Designing an antibody Fv against arsenate reductase

The target is a glutaredoxin-coupled arsenate reductase from Bacteriovoracales, a type of enzyme that reduces arsenate to arsenite.

Target sequence: MKKAILIHNPRCSKSRGAKEILEEQGIEFDTIDYLKDGLKEKLLSHLPSLLGLTYKEMVREKEDVYKELGLSNKNPSDKEWIQILMKHPILIERPIFIYGERAVVARPSELVTSIL

The starting binder is an antibody Fv: VH: EVQLQESGPSLVKPSQTLSLTCSVTGDSMRGNILSWIRKFPGNKLEYMGYIAMDGYTYYHPSLKSRISITRDTSKNQYYLQLNSVTTEDTATYYCARGQIRYWGQGTSVTVSS VL: DIVLTQSPATLSVTPGDSVSLSCRASQSIDDDIHWYQQKSHESPRLLIKYADTLESGIPSRFSGSGSGTDFTLSINSVETEDFGMYFCQQGERMPLTFGGGTKLEIK

Modelled complex:
């Protein structure tokens, strides 16, 4: 069986839309409320390869903490990025849908179907 | 460095099939989709659709009966076919990646008798 | 489809003027609006992402604002290289859609 996880923010319309599409498609998936529960180090270490993105490409530049940490002018290592994102999960772009060995940032929400 | 380059005929007759190629160099696919967009005379832009890494396609509903987006993974090339063209299909055609952050140079197509 | 209405269609200005370009969405798109510049004979260039975030390498005289349905691109002290077409684009829902454009031209 393929692993299916939605990294979810219930206050985000794109995230709610992604959840609705997956439910309508009959996909069974686990939901992580990442702002409440955080993301585990192991999952964060795999996300860039699953997404085909760098850590910098999967984060929200408009967040105050992005600016406070001066991230636009830095090149954190992968280990440093994992620590930053564990401490500041608000930085993570959402929603993220993981299906087997692939993932997508579902913006727009319909992109969850591109990896099914 | 990643580059996208469109190619194909600059003139197509009405009722024929328009066929265009997007050649990608340096990077196979970032963000998992490759999109096609066109710009009409008068500067109206239209999102035409995309192809994903696994071959899944999305097409604009107004084009769905006439459009095909395909790829050749061995050549890192992507193809647009638009069937049964009319003069209304005269436009500059672009391929784009990064959910349309990065655009090719565009190729101008005129549909005329 | 989400319709984006840009106004004005044309702005005629003198270099050094400051201008604002409007984009209005037919339904709420939160902050999922992006601004592109297209000069003659060039492909579109991303200026602003997610309503207010300046793309790397874009001059600070460009800024964006708005949320929901009403969005603005501002250019502080227009320079001669800024003349051309400006498009807004929504990323909220497929199909992605564009505004009709604003032409910025020399007076």
């Amino acid at each position: 069986m393929k692993k299916a996880i939605l990294i979810h923010n219930p206050r985000c319309s794109k995230s709610r839309g992604a959840k609705e599409i997956l439910e309508e498609q009959g996909i069974e998936f686990d939901t992580i409320d990442y702002l409440k529960d955080g993301l585990k180090e192991k999952l964060l270490s795999h996300l860039p390869s699953l997404l085909g993105l760098t850590y910098k490409e999967m984060v929200r530049e408009k967040e105050d903490v992005y600016k406070e940490l001066g991230l636009s002018n830095k090149n954190p290592s992968d280990k440093e990025w994992i620590q930053i994102l564990m401490k500041h999960p608000i930085l993570i772009e959402r929603p993220i849908f993981i299906y087997g060995e692939r993932a997508v940032v579902a913006r727009p929400s319909e992109l969850v179907t591109s990896i099914l | 460095e990643v580059q996208l380059q469109e190619s194909g005929p600059s003139l197509v007759k009405p009722s024929q099939t328009l066929s265009l190629t997007c050649s990608v160099t340096g990077d196979s696919m970032r963000g998992n989709i490759l999109s096609w967009i066109r710009k009409f005379p008068g500067n109206k832009l239209e999102y035409m659709g995309y192809i994903a890494m696994d071959g899944y396609t999305y097409y604009h509903p107004s084009l769905k009966s006439r459009i095909s987006i395909t790829r050749d993974t061995s050549k890192n090339q992507y193809y647009l076919q638009l069937n049964s063209v009319t003069t209304e299909d005269t436009a500059t055609y672009y391929c784009a990646r990064g959910q349309i952050r990065y655009w090719g140079q565009g190729t101008s197509v005129t549909v005329s008798s | 489809d989400i319709v984006l209405t840009q106004s004005p269609a044309t702005l005629s200005v003198t270099p050094g003027d400051s201008v604002s370009l409007s984009c209005r969405a037919s339904q709420s798109i939160d902050d999922d609006i992006h601004w592109y510049q297209q000069k003659s004979h060039e492909s579109p260039r991303l200026l602003i992402k997610y309503a207010d975030t300046l793309e790397s390498g874009i001059p600070s005289r460009f800024s964006g604002s708005g949320s929901g349905t009403d969005f603005t691109l501002s250019i502080n002290s227009v320079e001669t290289e800024d003349f051309g077409m400006y498009f807004c684009q929504q990323g909220e829902r497929m199909p992605l859609t564009f505004g009709g454009g604003t032409k910025l031209e020399i007076k």

The site has a strongly charged side, with K14, E61, K62 and R107, which faces the light-chain domain, VL. The heavy-chain domain, VH, lies against L111, T113 and S114 in the target's C-terminal helix and also reaches target E57 and R102.

Binder residues carry the label VH or VL, and unlabelled residues belong to the target. Numbering runs sequentially along each chain and follows no antibody scheme. All the structures and binding effects described here are computed, and none is measured. Each design is built from, and compared with, the best one so far, called the working design.

Design 1. Two replacements come together, VL D52Q in CDR-L2 and VL E92S in CDR-L3. The original aspartate forms a salt bridge with K62, and the glutamate forms one with K14. Predicted affinity is far lower, and the complex cannot be modelled reliably. Removing two acidic partners of target lysines probably costs much of the electrostatic attraction, though the loss cannot be divided between the replacements.

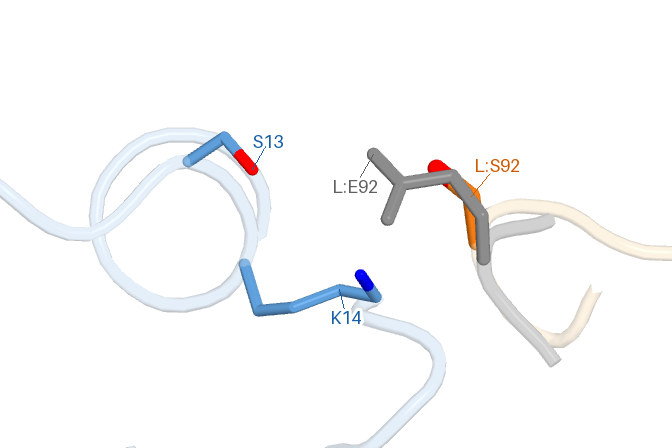
VL E92S is shown with S13 and K14, with the old side chain in gray, the new one in orange and target residues in blue. Throughout, dashed lines are the polar contacts of just the one model drawn; only those that persist from model to model count as bonds in the text.

Design 2. VH Y50R puts arginine in place of a CDR-H2 tyrosine that rests against L111 and S114. The result is a large predicted loss, with no dependable binding geometry. A flexible, charged side chain is probably a poor substitute for a flat ring beside a leucine.

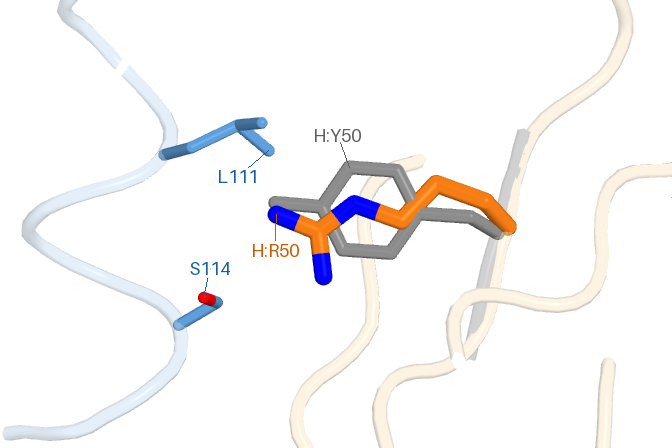
VH Y50R, overlaid on the earlier design's pose, appears with L111 and S114.

Design 3. VH Y56Q in CDR-H2 is paired with VL T53D in CDR-L2. The tyrosine hydrogen-bonds to T113 and lies against T113 and S114, while the threonine only grazes E61 and K62. The pair comes out behind in the prediction. The glutamine trades the ring's contacts for a hydrogen bond to the L116 backbone. The aspartate bonds to the K62 backbone but brings its negative charge close to E61. Elsewhere, some new packing appears, while VL M94 loses its backbone hydrogen bond to E110. Lost aromatic contact, charge repulsion or both could be responsible.

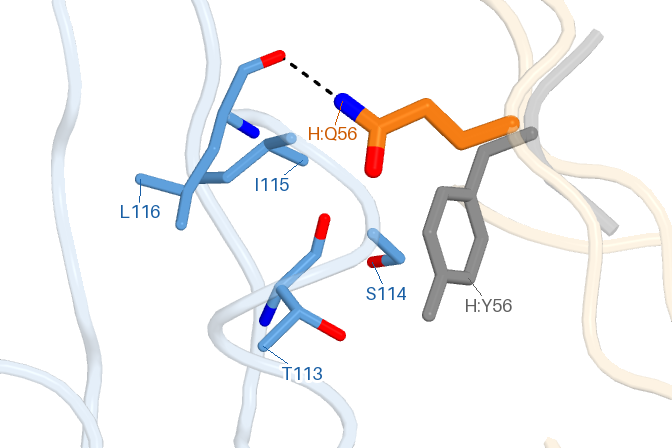
VH Y56Q is drawn beside T113, S114, I115 and L116.

Design 4. VL D31Y exchanges a CDR-L1 aspartate, which forms a salt bridge with K62, for tyrosine. This is predicted to impair binding severely, and the Fv can no longer be placed with confidence. A bulky neutral ring cannot pair with the lysine's charge as a carboxylate does, which likely contributes. The starting Fv remains the working design.

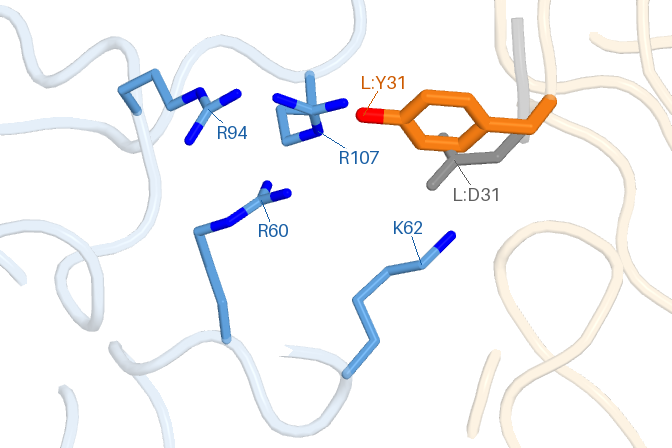
VL D31Y is shown among R60, K62, R94 and R107.

Design 5. VH G98F adds an aromatic side chain in CDR-H3, where glycine makes no lasting contact with the target. Predicted affinity is higher. The phenylalanine settles against L53, and the likely benefit is burial of nonpolar surface from a position that has no existing contact to give up. VH G98F enters the working design.

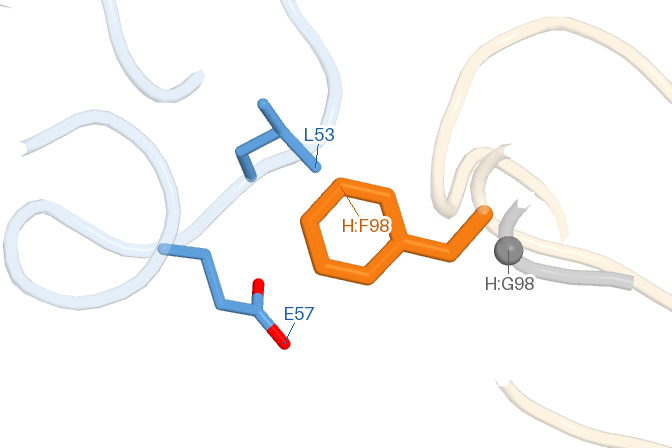
VH G98F appears with L53 and E57.

Design 6. VL D31Y is now made in the presence of VH F98, again replacing the aspartate that pairs with K62. It is predicted to diminish binding, though less drastically than in design 4. Here the tyrosine lies along K62 and hydrogen-bonds to R60. These contacts apparently fall short of the salt bridge they displace, so both results suggest that this basic patch prefers an acid.

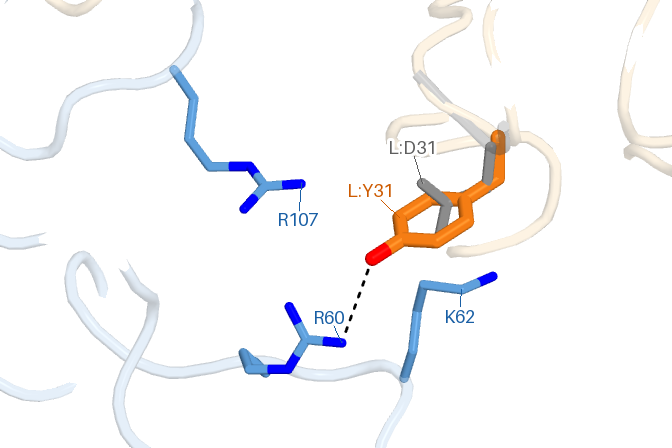
VL D31Y is drawn with R60, K62 and R107.

Design 7. VL T53I replaces a threonine that, in the working design, rests against E61. The outcome is a predicted loss. Isoleucine touches both E61 and K62, so wider contact is not enough. A nonpolar group may shield these charged residues from water while offering no polar interaction in return.

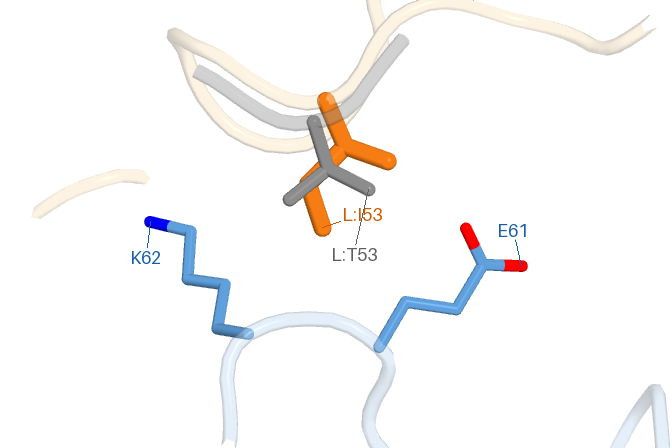
VL T53I is shown next to E61 and K62.

Design 8. VH Y50S puts serine where the tyrosine ring covers L111 and S114. This design comes out far behind in the prediction, and its placement on the target is uncertain. Serine keeps a hydroxyl but has little of tyrosine's reach or surface. Taken with design 2, this suggests that the ring matters.

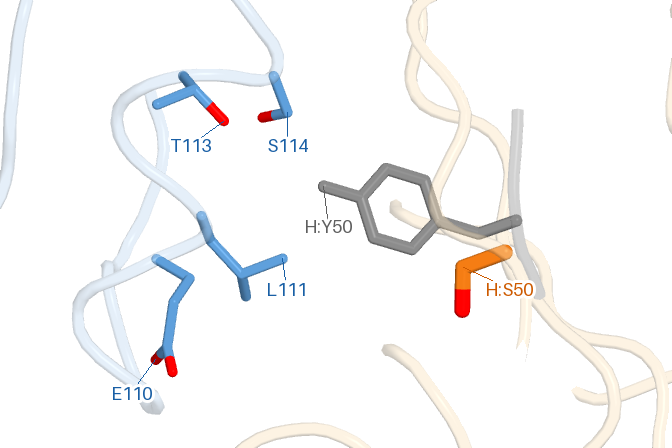
VH Y50S appears with E110, L111, T113 and S114.

Design 9. VL G91H introduces histidine at a CDR-L3 glycine that only brushes K14, R107 and P108. Predicted affinity is lower. The histidine itself makes just glancing contact with R107 and P108, but R107 changes partners, losing its hydrogen bond to VL Y50 and gaining a salt bridge with VL D32. The added bulk may disturb the arrangement around this arginine while contributing little of its own.

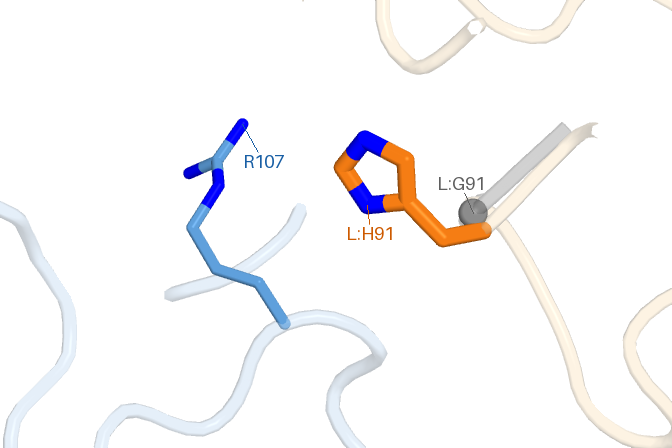
VL G91H is drawn beside R107.

Design 10. VH Y50T places a short, branched side chain at the position where tyrosine meets L111 and S114. It is predicted to diminish binding greatly. Threonine makes no sustained contact with the target, and although VL M94 now leans on L111, that apparently cannot make up for the missing ring.

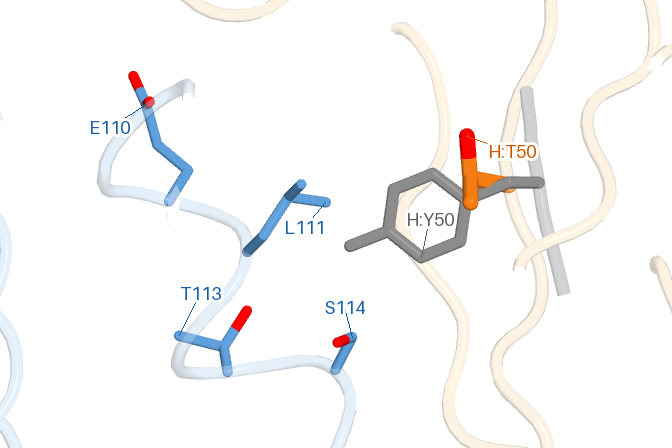
VH Y50T is shown with E110, L111, T113 and S114.

Design 11. VH Y50F removes the hydroxyl from the same tyrosine, whose ring lies on L111 and S114. The design comes out behind in the prediction, although the loss is smaller than with arginine, serine or threonine. Phenylalanine keeps both contacts, and new hydrogen bonds join VH N32 to the A103 backbone and VL D30 to S13. The series suggests that the ring supplies much of this position's value, but the contacts do not explain why tyrosine is preferred to phenylalanine.

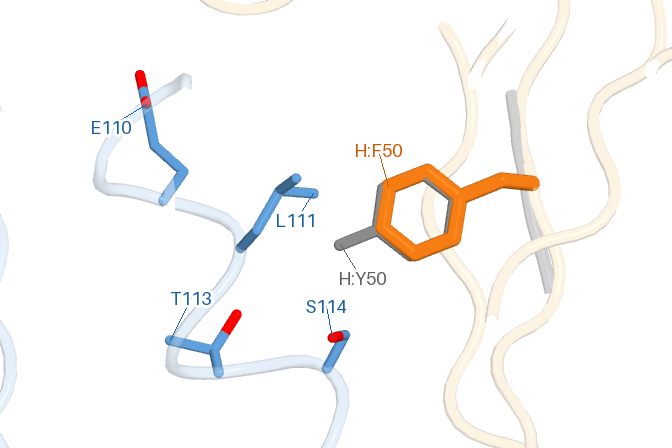
VH Y50F is drawn alongside E110, L111, T113 and S114.

Design 12. VH Y102A shortens a CDR-H3 tyrosine that hydrogen-bonds to E57. The replacement is predicted to improve binding. Alanine has no persistent contact with the target, so the contacts offer no explanation. One possibility is that the hydrogen bond is worth little in competition with water and that a smaller residue lets the loop settle more easily. The working design now carries VH G98F and VH Y102A.

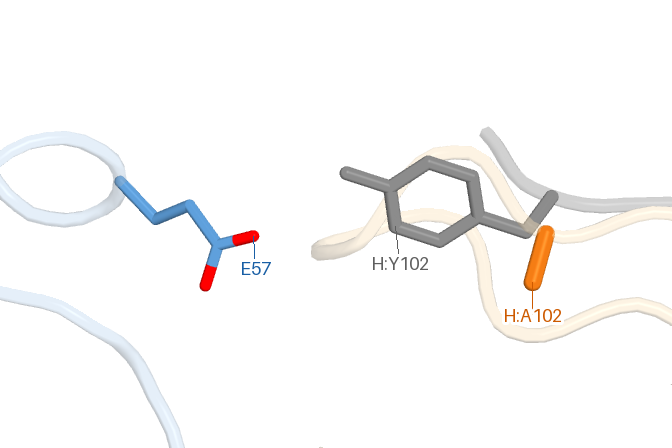
VH Y102A appears with E57.

Design 13. VH N32R replaces a CDR-H1 asparagine that hydrogen-bonds to S114. Predicted affinity is lower. Arginine instead bonds to the G52 backbone and forms a salt bridge with E57. Since VH R30 already pairs with E57, a second positive partner may add too little to offset the extra bulk and the lost link to the helix.

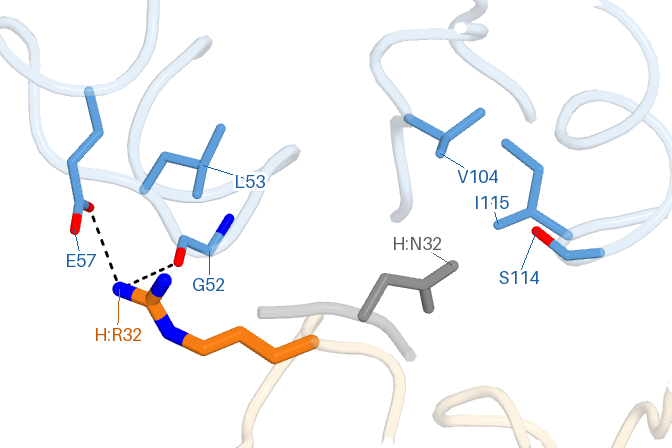
VH N32R is shown among G52, L53, E57, V104, S114 and I115.

Design 14. VH N32K puts lysine in place of that same asparagine bonded to S114. It too is predicted to impair binding. Lysine lies against L53, while VH R30 gives up its E57 salt bridge for a hydrogen bond to the S49 backbone. The backbone bond between VH G31 and G52 disappears, as does the contact of VH A52 with S114. Both replacements suggest that a long, positive side chain fits here less well than a compact amide.

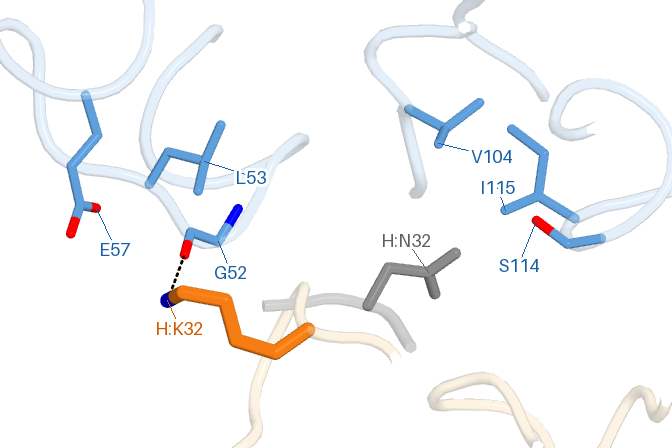
VH N32K is drawn with G52, L53, E57, V104, S114 and I115.

Design 15. VH M53R and VH D54S change adjacent CDR-H2 residues. Both original side chains lie against R102, and the aspartate also forms a salt bridge with it. Together the replacements are predicted to boost binding. Serine keeps contact with R102 and adds a hydrogen bond to the S114 backbone, while arginine only skims G52 and R102. The new bond may outweigh the lost salt bridge, but neither replacement is tested alone, so the gain belongs to the pair. Both join the working design.

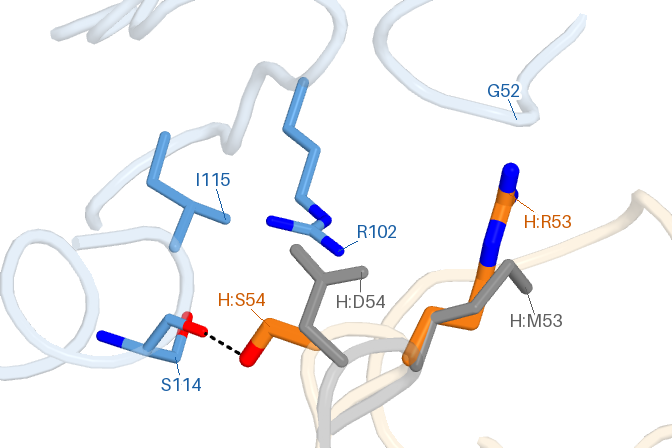
VH M53R and VH D54S appear with G52, R102, S114 and I115.

Design 16. VL Y50R replaces a CDR-L2 tyrosine that rests on R107, hydrogen-bonds to it and uses its own backbone to bond to K62. The result is a predicted loss. Arginine keeps the backbone bond and gains a salt bridge with E93, but it sits close to R60, K62, R94 and R107, and VL D32 no longer packs against K14. Repulsion from this basic cluster, along with the lost R107 contacts, probably outweighs the new ion pair.

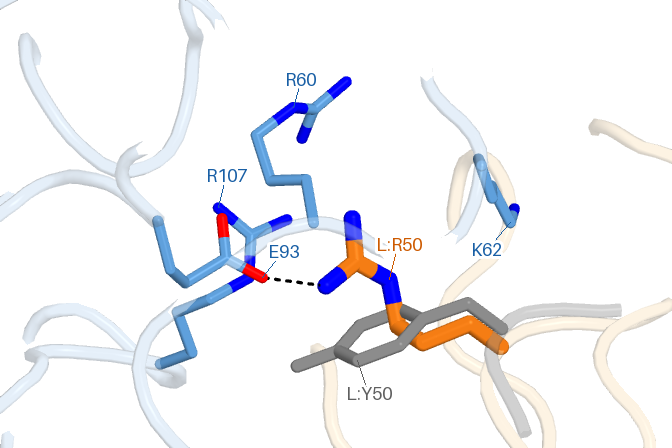
VL Y50R is shown with R60, K62, E93 and R107.

The best design overall is design 15, which carries VH M53R, VH D54S, VH G98F and VH Y102A with an unchanged VL. Its predicted affinity is far higher than that of the starting Fv, and its interface is modelled with confidence.

Final sequence: VH: EVQLQESGPSLVKPSQTLSLTCSVTGDSMRGNILSWIRKFPGNKLEYMGYIARSGYTYYHPSLKSRISITRDTSKNQYYLQLNSVTTEDTATYYCARFQIRAWGQGTSVTVSS VL: DIVLTQSPATLSVTPGDSVSLSCRASQSIDDDIHWYQQKSHESPRLLIKYADTLESGIPSRFSGSGSGTDFTLSINSVETEDFGMYFCQQGERMPLTFGGGTKLEIK

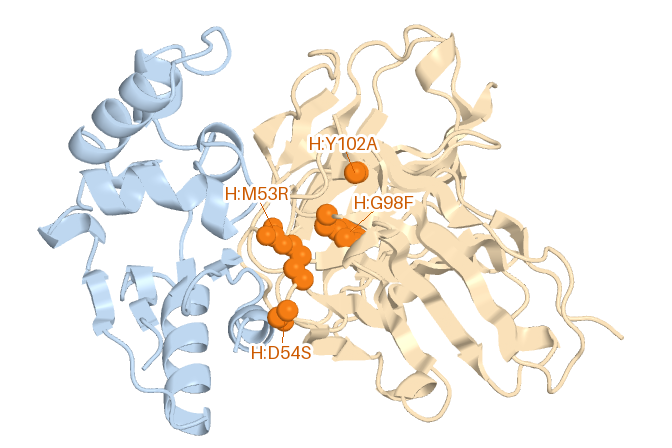
The whole final complex shows the target in pale blue and the binder in pale orange, with side chains that differ from the start as orange spheres.

On the charged side of this target, the predictions favor acids opposite the lysines: VL D31 and VL D52 for K62, and VL D32 and VL E92 for K14. Of these, only VL D31 is tested alone. They also favor tyrosine at VL 50 against R107, threonine at VL 53 beside E61, and glycine at VL 91. VL K49 pairs with E61, and VL M94 and VL L96 cover P108, although these positions are never varied.

At the C-terminal helix, the predictions strongly favor an aromatic ring at VH 50, preferably tyrosine, with compact hydrogen-bonding residues, VH N32 and VH S54, around S114. The support for VH S54 comes jointly with VH R53, and the case for keeping VH Y56 against T113 also rests on a paired replacement. In CDR-H3 they favor alanine at VH 102 and phenylalanine at VH 98, although the ring's contact with L53 is not among the steady contacts of the final model.

The predictions argue against removing the VL acids that meet the lysines, bringing positive charge into the basic cluster, stripping the ring from VH 50, or placing long basic side chains at VH 32. A new contact is best judged against whatever it displaces.